Mutating a minibinder against ribonuclease VapC

The target is the bacterial ribonuclease VapC: MRFLIDTCVVAEWKRQRPEPAVLDWLDTLEREDMAFSILTVGELSKGILRLPEGPRRDELQAWLQELRDLYAPQILPLLFPEVEAWAEISAAAERNGTPVAAIDGLLAGTARAHGLTVATRNTVDFLPTGVPLFDPWTGAWHNR

The starting design is a 75-residue minibinder: MLPNLSAEELYRYFSAFVEREPRVRSEEEEEALAEELERLIEAAGGVAAFAEAVESRGIPHRIVKRAFFRIRFPR

Co-folded model of the target and the binder:
């Protein structure tokens, strides 16, 4: 596994007007290049559940369920390795006066525990974590 | 309309069709492709079973991604 794919990147697959560079980059990845956090699955589910009941919400629930089934082996848990890496990252960021939001810190901990690069548009939010970052919108790398 | 092929031959046929340049496909062709993909997924027993069947036969994951995200669930 090479990349931990953040919620904003996964959501691009379902955006009405997606960025072609992001979709093209996603097309280049093999199954072994891709990982997802269980938190990302949770965030997608939460976003769908906020929609009014109706055909669009039903379609997105079906889409998310099939994405979960397709990538079940690539969905990473939050167990001791991920949480311990999160604790190290979060404590260091707080000592430096640059605290990280809980979800972003847990994603960074997951990426570190598995030796992954976080693929995200929100690289500024992840910079204090020190984990490797890739922005598929710009092609920029950080913390390499 | 599809040839009377074995499941394995049909997966290879469908995979080659999915790889064709998207800009040359009409909206009608894309709808027909999505319907055929739906039938193949159902016959396999779901998307995970479909992906297993295709990838275990050496078909790249890129084809599964195009089928799922660009044809079955385009936007």

All structures and outcomes here are computed predictions, and none has been tested in the laboratory.

Binder Phe69 rests against target Trp13, Trp63 and Leu67, and binder Arg70 forms a salt bridge with target Asp27. Would one anticipate a drop in predicted binding from phenylalanine 69 to isoleucine with arginine 70 to aspartate? No, comparable binding is predicted, and the starting design remains the incumbent, the best so far and the base for the next mutations. Ile69 keeps only target Trp13 and Asp70 has no steady partner, but binder Arg62, Phe73 and Arg75 gain contacts that may compensate.

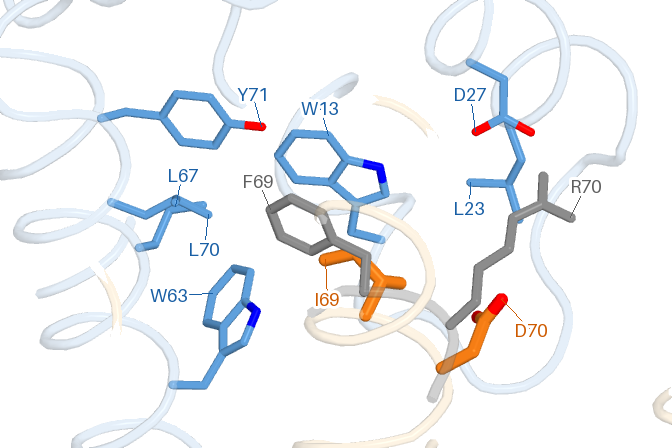
Phenylalanine 69 to isoleucine and arginine 70 to aspartate, with old side chains gray, new ones orange, and target residues, including Trp13 and Asp27, blue. Only one of the repeated predictions is pictured each time, with dashes for its possible hydrogen bonds; only those that persist from model to model count as bonds in the text.

Binder His61 lies against target Arg31 and hydrogen-bonds to Tyr71, while binder Lys65 bonds to the target backbone at Leu26 and Leu29. What would you expect from histidine 61 to proline with lysine 65 to glutamine? Much weaker binding is expected. The binder can no longer be placed reliably. Proline may distort the helix and glutamine lacks lysine's charge, so either could be responsible.

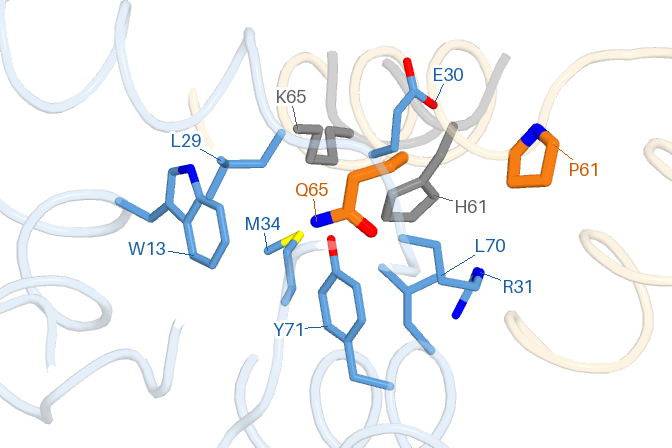
Histidine 61 to proline and lysine 65 to glutamine, laid onto the earlier pose near target Leu29, Arg31 and Tyr71.

Binder Val47 touches target Glu66, and binder Arg75 lies along target Arg15, Gln16 and Pro18. Would valine 47 to alanine with arginine 75 to isoleucine be expected to mature affinity? No, predicted affinity erodes. Ala47 still meets target Glu66, but Ile75 keeps only Gln16, and binder Phe68 slips off target Trp63 and Glu66. Poorer coverage of the target loop may contribute, though neither mutation is tested alone.

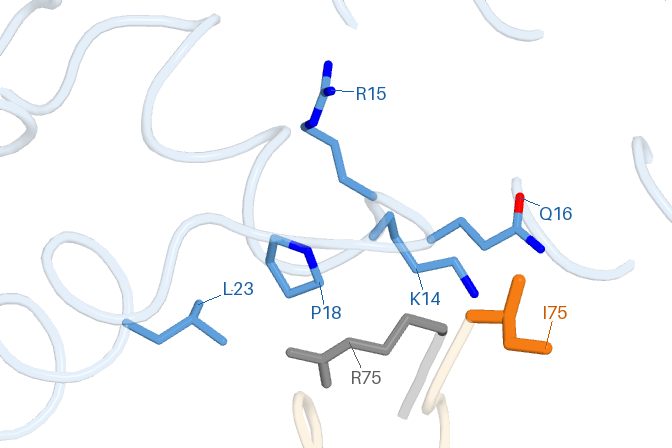
Arginine 75 to isoleucine beside target Arg15, Gln16 and Pro18.

Binder Phe68 and Phe73 together cover a target helix at Ala62, Trp63, Glu66, Leu67 and Leu70. How does predicted affinity respond to phenylalanine 68 to threonine with phenylalanine 73 to leucine? It holds about steady, and the incumbent stays. Thr68 makes no lasting contact and Leu73 only grazes target Lys14. The rings appear dispensable, perhaps because binder His61, Lys65 and Arg66 gain packing.

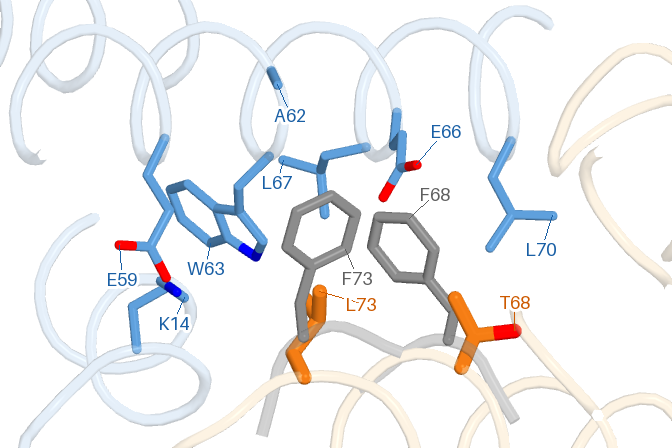
Phenylalanine 68 to threonine and phenylalanine 73 to leucine near target Lys14, Trp63 and Leu70.

Binder Val47 meets target Glu66, and binder Ala51 just brushes target Arg31 and Leu70. Would one anticipate a drop in predicted binding from valine 47 to isoleucine with alanine 51 to methionine? Yes, weaker binding is predicted. Ile47 keeps its contact and Met51 reaches target Leu70, while binder Ala48 and Phe68 lose packing. The extra bulk may push the helices apart.

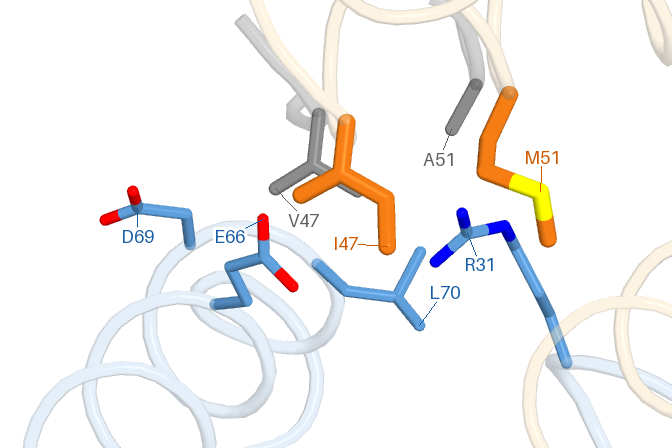
Valine 47 to isoleucine and alanine 51 to methionine facing target Arg31, Glu66 and Leu70.

Binder His61 sits against target Arg31 and Tyr71, and binder Arg66 pairs with target Asp27. What would you expect histidine 61 to tyrosine with arginine 66 to histidine to do? Predicted binding weakens greatly, and no dependable bound arrangement emerges. The larger ring may not fit at position 61, and histidine is a poor substitute in a salt bridge.

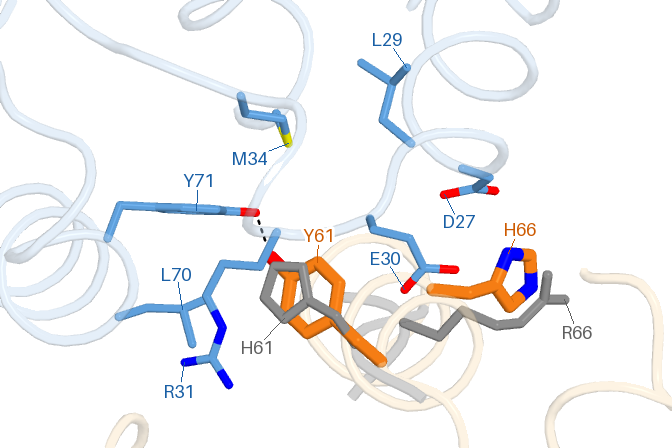
Histidine 61 to tyrosine and arginine 66 to histidine near target Asp27, Arg31 and Tyr71.

Binder Phe69 reaches from within a helix to target Trp13, Trp63 and Leu67. Would phenylalanine 69 to proline be expected to mature affinity? No, predicted affinity erodes sharply, and the binder's placement becomes uncertain. Since a design with isoleucine here holds up, the likely cause is proline disrupting the helix, more than the missing ring.

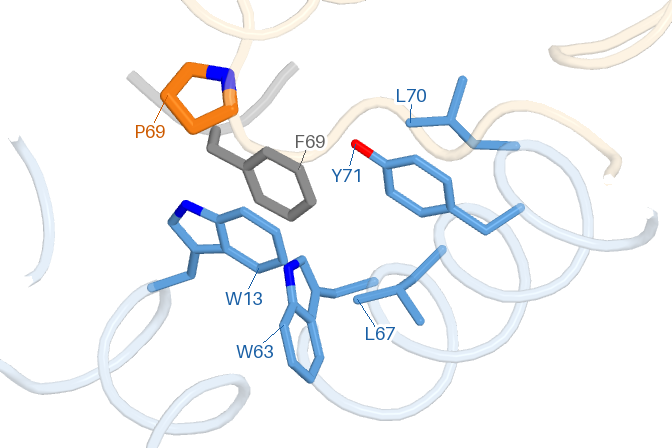
Phenylalanine 69 to proline, laid onto the earlier pose near target Trp13, Trp63 and Leu67.

Binder Ala7 and Glu30 have no steady contact with the target. How does predicted affinity respond to alanine 7 to proline with glutamate 30 to arginine? It rises, and this design becomes the incumbent. Neither new residue engages the target. Binder Val47 gains target Leu70 while binder Ala48 and Phe68 lose some packing, shifts that do not explain the gain.

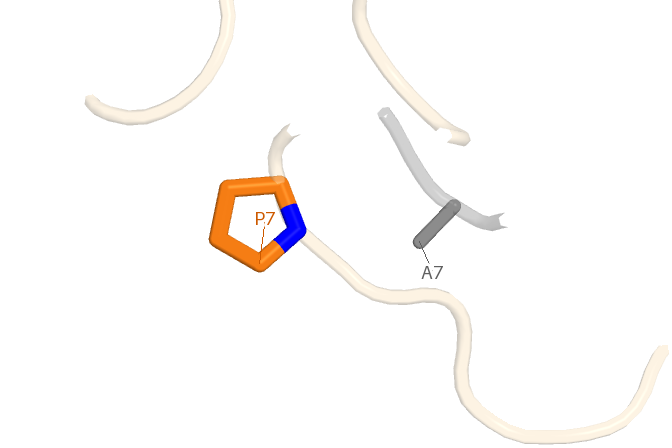
Alanine 7 to proline, with the old binder laid onto the new pose and no target residue close enough to draw.

Binder Ala51 lightly touches target Arg31 and Leu70. Would one anticipate a drop in predicted binding from alanine 51 to valine? Yes, predicted binding weakens, even though Val51 now presses on target Leu70. Together with the methionine design, this suggests that the position has room only for a small side chain.

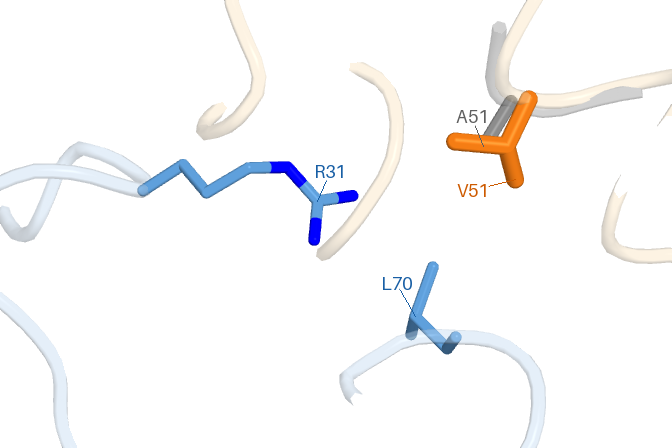
Alanine 51 to valine beside target Arg31 and Leu70.

In the incumbent, binder Arg70 forms salt bridges with target Asp24 and Asp27. What, if anything, would you expect arginine 70 to glycine to do to binding? Probably nothing, by prediction, and the mutation is not kept. Gly70 gives up the salt bridges, while binder Phe68 regains target Trp63. Surface ion pairs compete with water, which may be why these seem to add little.

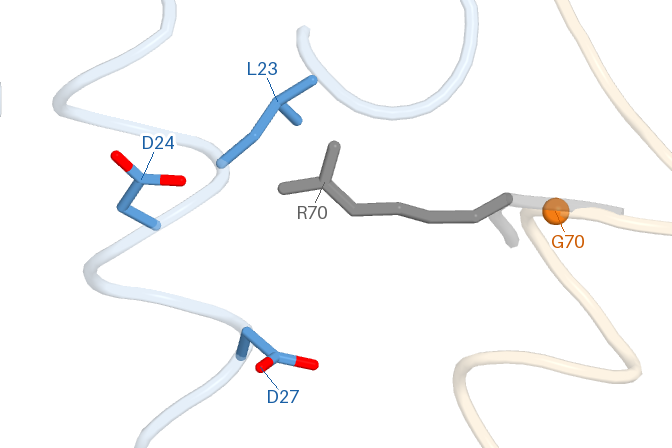
Arginine 70 to glycine opposite target Leu23, Asp24 and Asp27.

Binder His61 nestles among target Arg31, Leu70 and Tyr71, with a hydrogen bond to Tyr71 and a backbone hydrogen bond to target Glu30. Would histidine 61 to tyrosine alone be expected to mature affinity? No, predicted affinity erodes severely, leaving no convincing complex. This mutation would suffice to explain the earlier loss alongside histidine 66. The site probably depends on histidine's size and bonding geometry.

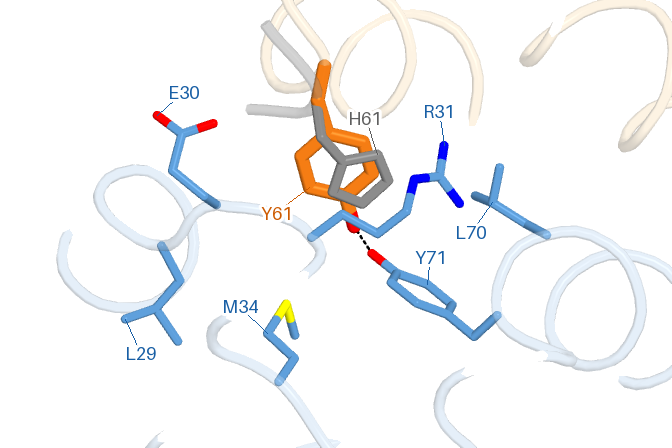
Histidine 61 to tyrosine among target Glu30, Arg31, Leu70 and Tyr71.

Binder His61 bonds to target Tyr71, while binder Lys65 touches target Trp13 and Met34 and bonds to the backbone of Leu26, Asp27 and Leu29. How does predicted affinity respond to histidine 61 to glutamine with lysine 65 to arginine? It falls. Gln61 bonds to target Glu30 and Arg31 but leaves Tyr71, and Arg65 retains only target Trp13. Lysine's compact charged tip may suit those backbone carbonyls better, though either mutation could cause the loss.

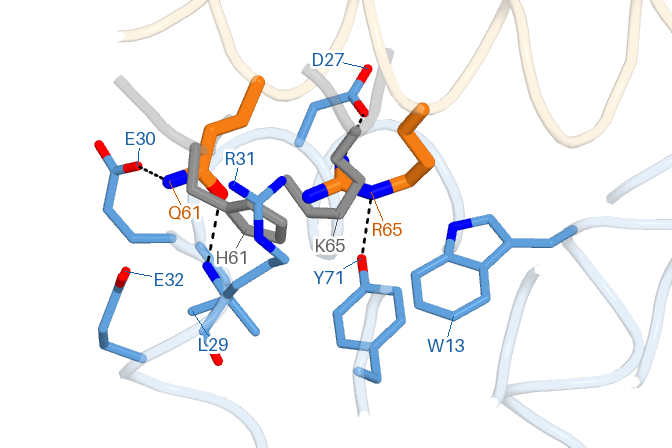
Histidine 61 to glutamine and lysine 65 to arginine near target Trp13, Glu30, Arg31 and Tyr71.

Binder Arg66 pairs with target Asp27, and binder Arg70 with target Asp24 and Asp27. Would one anticipate a drop in predicted binding from arginine 66 to tyrosine with arginine 70 to methionine? Yes, weaker binding is predicted. Neither replacement holds a contact, and binder Lys65 trades some backbone bonds for a salt bridge with target Asp27. Removing both charges near this acidic patch may cost more than removing one.

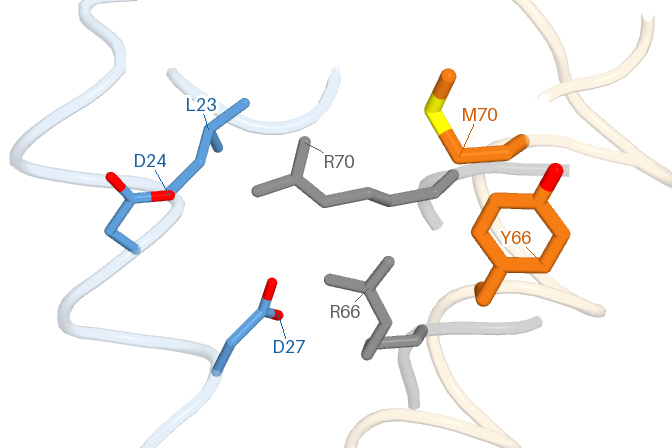
Arginine 66 to tyrosine and arginine 70 to methionine opposite target Asp24 and Asp27.

Binder Lys65 grips the target backbone at Leu26, Asp27 and Leu29, and binder Arg70 pairs with the nearby aspartates. What would you expect from lysine 65 to tryptophan with arginine 70 to lysine? Binding is expected to weaken. Trp65 touches only target Trp13, and Lys70 finds no steady partner. Because glycine is tolerated at position 70, the lost backbone bonds are the likelier cause.

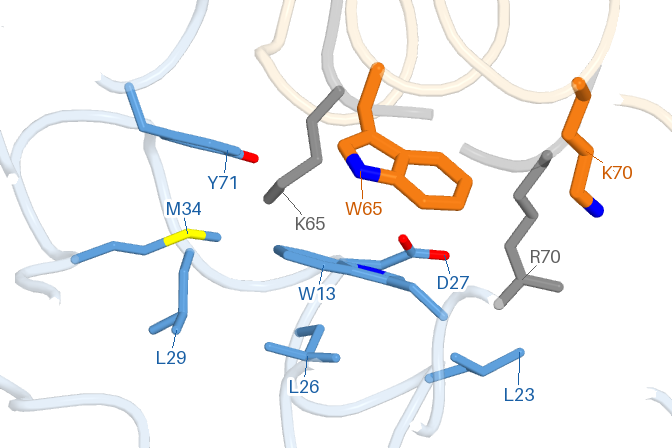
Lysine 65 to tryptophan and arginine 70 to lysine near target Trp13, Leu26, Asp27 and Leu29.

Binder Ala48 skims target Asp69, and binder Glu55 forms a salt bridge with target Arg31. Would alanine 48 to methionine with glutamate 55 to lysine be expected to mature affinity? No, predicted affinity erodes steeply. Met48 reaches target Pro73, Lys55 switches to target Glu32, and binder Val47, Lys65 and Phe69 lose contacts. Added bulk, reversed charge or both may shift the binder.

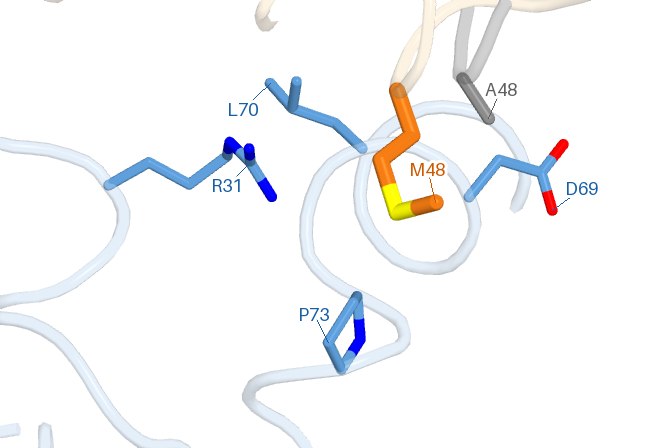
Alanine 48 to methionine near target Asp69, Leu70 and Pro73.

Binder Pro60 grazes target Glu30, and binder Arg70 pairs with target Asp24 and Asp27. How does predicted affinity respond to proline 60 to arginine with arginine 70 to methionine? It falls. Arg60 gains a salt bridge with target Glu30, while Met70 has no stable partner. Proline may help shape the entry to the binding helix, but a penalty from methionine cannot be excluded.

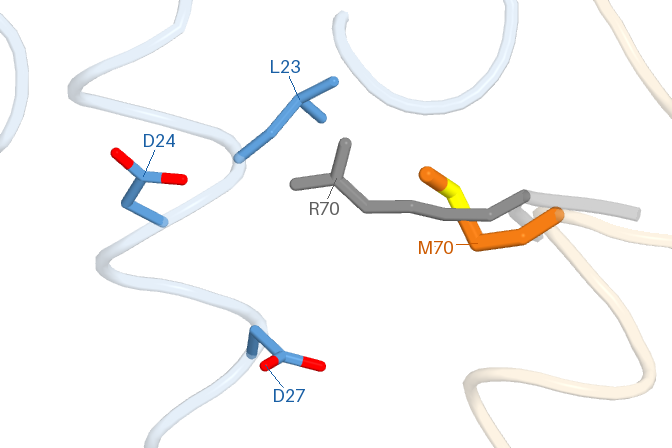
Arginine 70 to methionine opposite target Leu23, Asp24 and Asp27.

Pro74, in the binder's tail, has no lasting target contact. Would one anticipate a drop in predicted binding from proline 74 to leucine? No, better binding is predicted, and this design becomes the incumbent. Leu74 also lacks a steady partner, and packing elsewhere shows both gains and losses. A freer tail may help, but the contacts give no clear explanation.

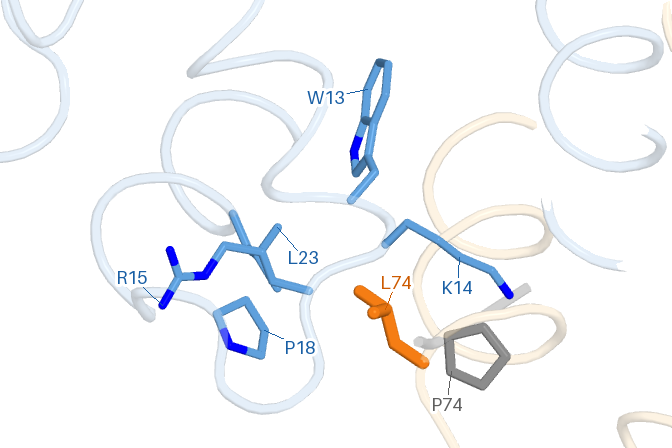
Proline 74 to leucine, with target Trp13, Lys14, Arg15 and Pro18.

Binder Tyr13 and Ile41 do not steadily touch the target. What would you expect from tyrosine 13 to arginine with isoleucine 41 to leucine? Binding is expected to strengthen, and both mutations are kept. Neither new residue engages the target, but binder Arg75 gains bonds to the target backbone at Trp13 and Arg15 and settles against Pro18. The benefit is presumably indirect and cannot be assigned to either mutation.

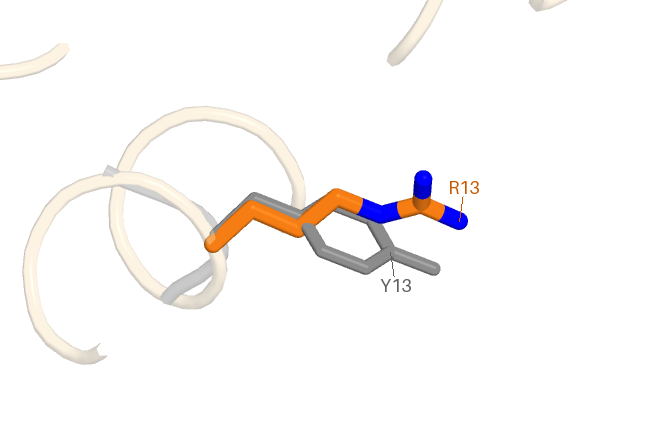
Tyrosine 13 to arginine, with no target residue close enough to draw.

This last design is the best overall and is predicted to bind far better than the start. It carries alanine 7 to proline, tyrosine 13 to arginine, glutamate 30 to arginine, isoleucine 41 to leucine and proline 74 to leucine.

Its sequence is: MLPNLSPEELYRRFSAFVEREPRVRSEEEREALAEELERLLEAAGGVAAFAEAVESRGIPHRIVKRAFFRIRFLR

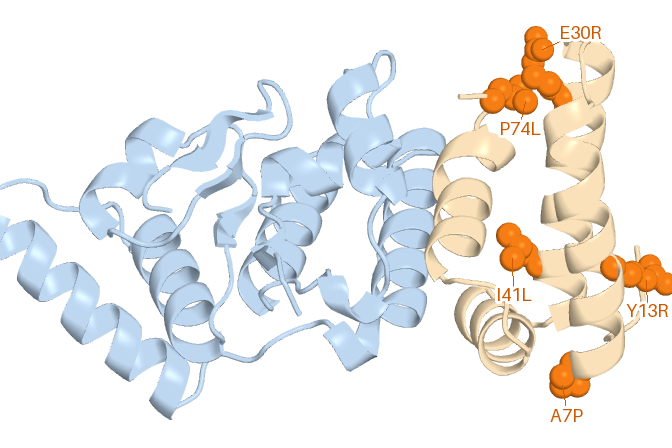
The final complex, with the target pale blue, the binder pale orange and side chains that differ from the start as orange spheres.

Against VapC, the predictions favor an unbroken binder helix presenting histidine at 61 to target Arg31, Leu70 and Tyr71, and lysine at 65 to the target backbone at Leu26, Asp27 and Leu29. A hydrophobic side chain at binder position 69 covers target Trp13, and position 51 does best as a small alanine. Paired mutations suggest, less firmly, keeping binder Val47, Ala48 and Pro60, an acid at 55 facing target Arg31, arginine at 75 along the target loop, and some positive charge near target Asp27. Binder Arg70 alone, or Phe68 and Phe73 together, can be replaced at little predicted cost.

The predictions argue against proline in the binding helix, tyrosine at 61, bulk at 51 and, with less certainty, any replacement of Lys65. Every predicted gain comes from positions without steady target contact, which favors preserving the central contacts and varying the scaffold and tail around them.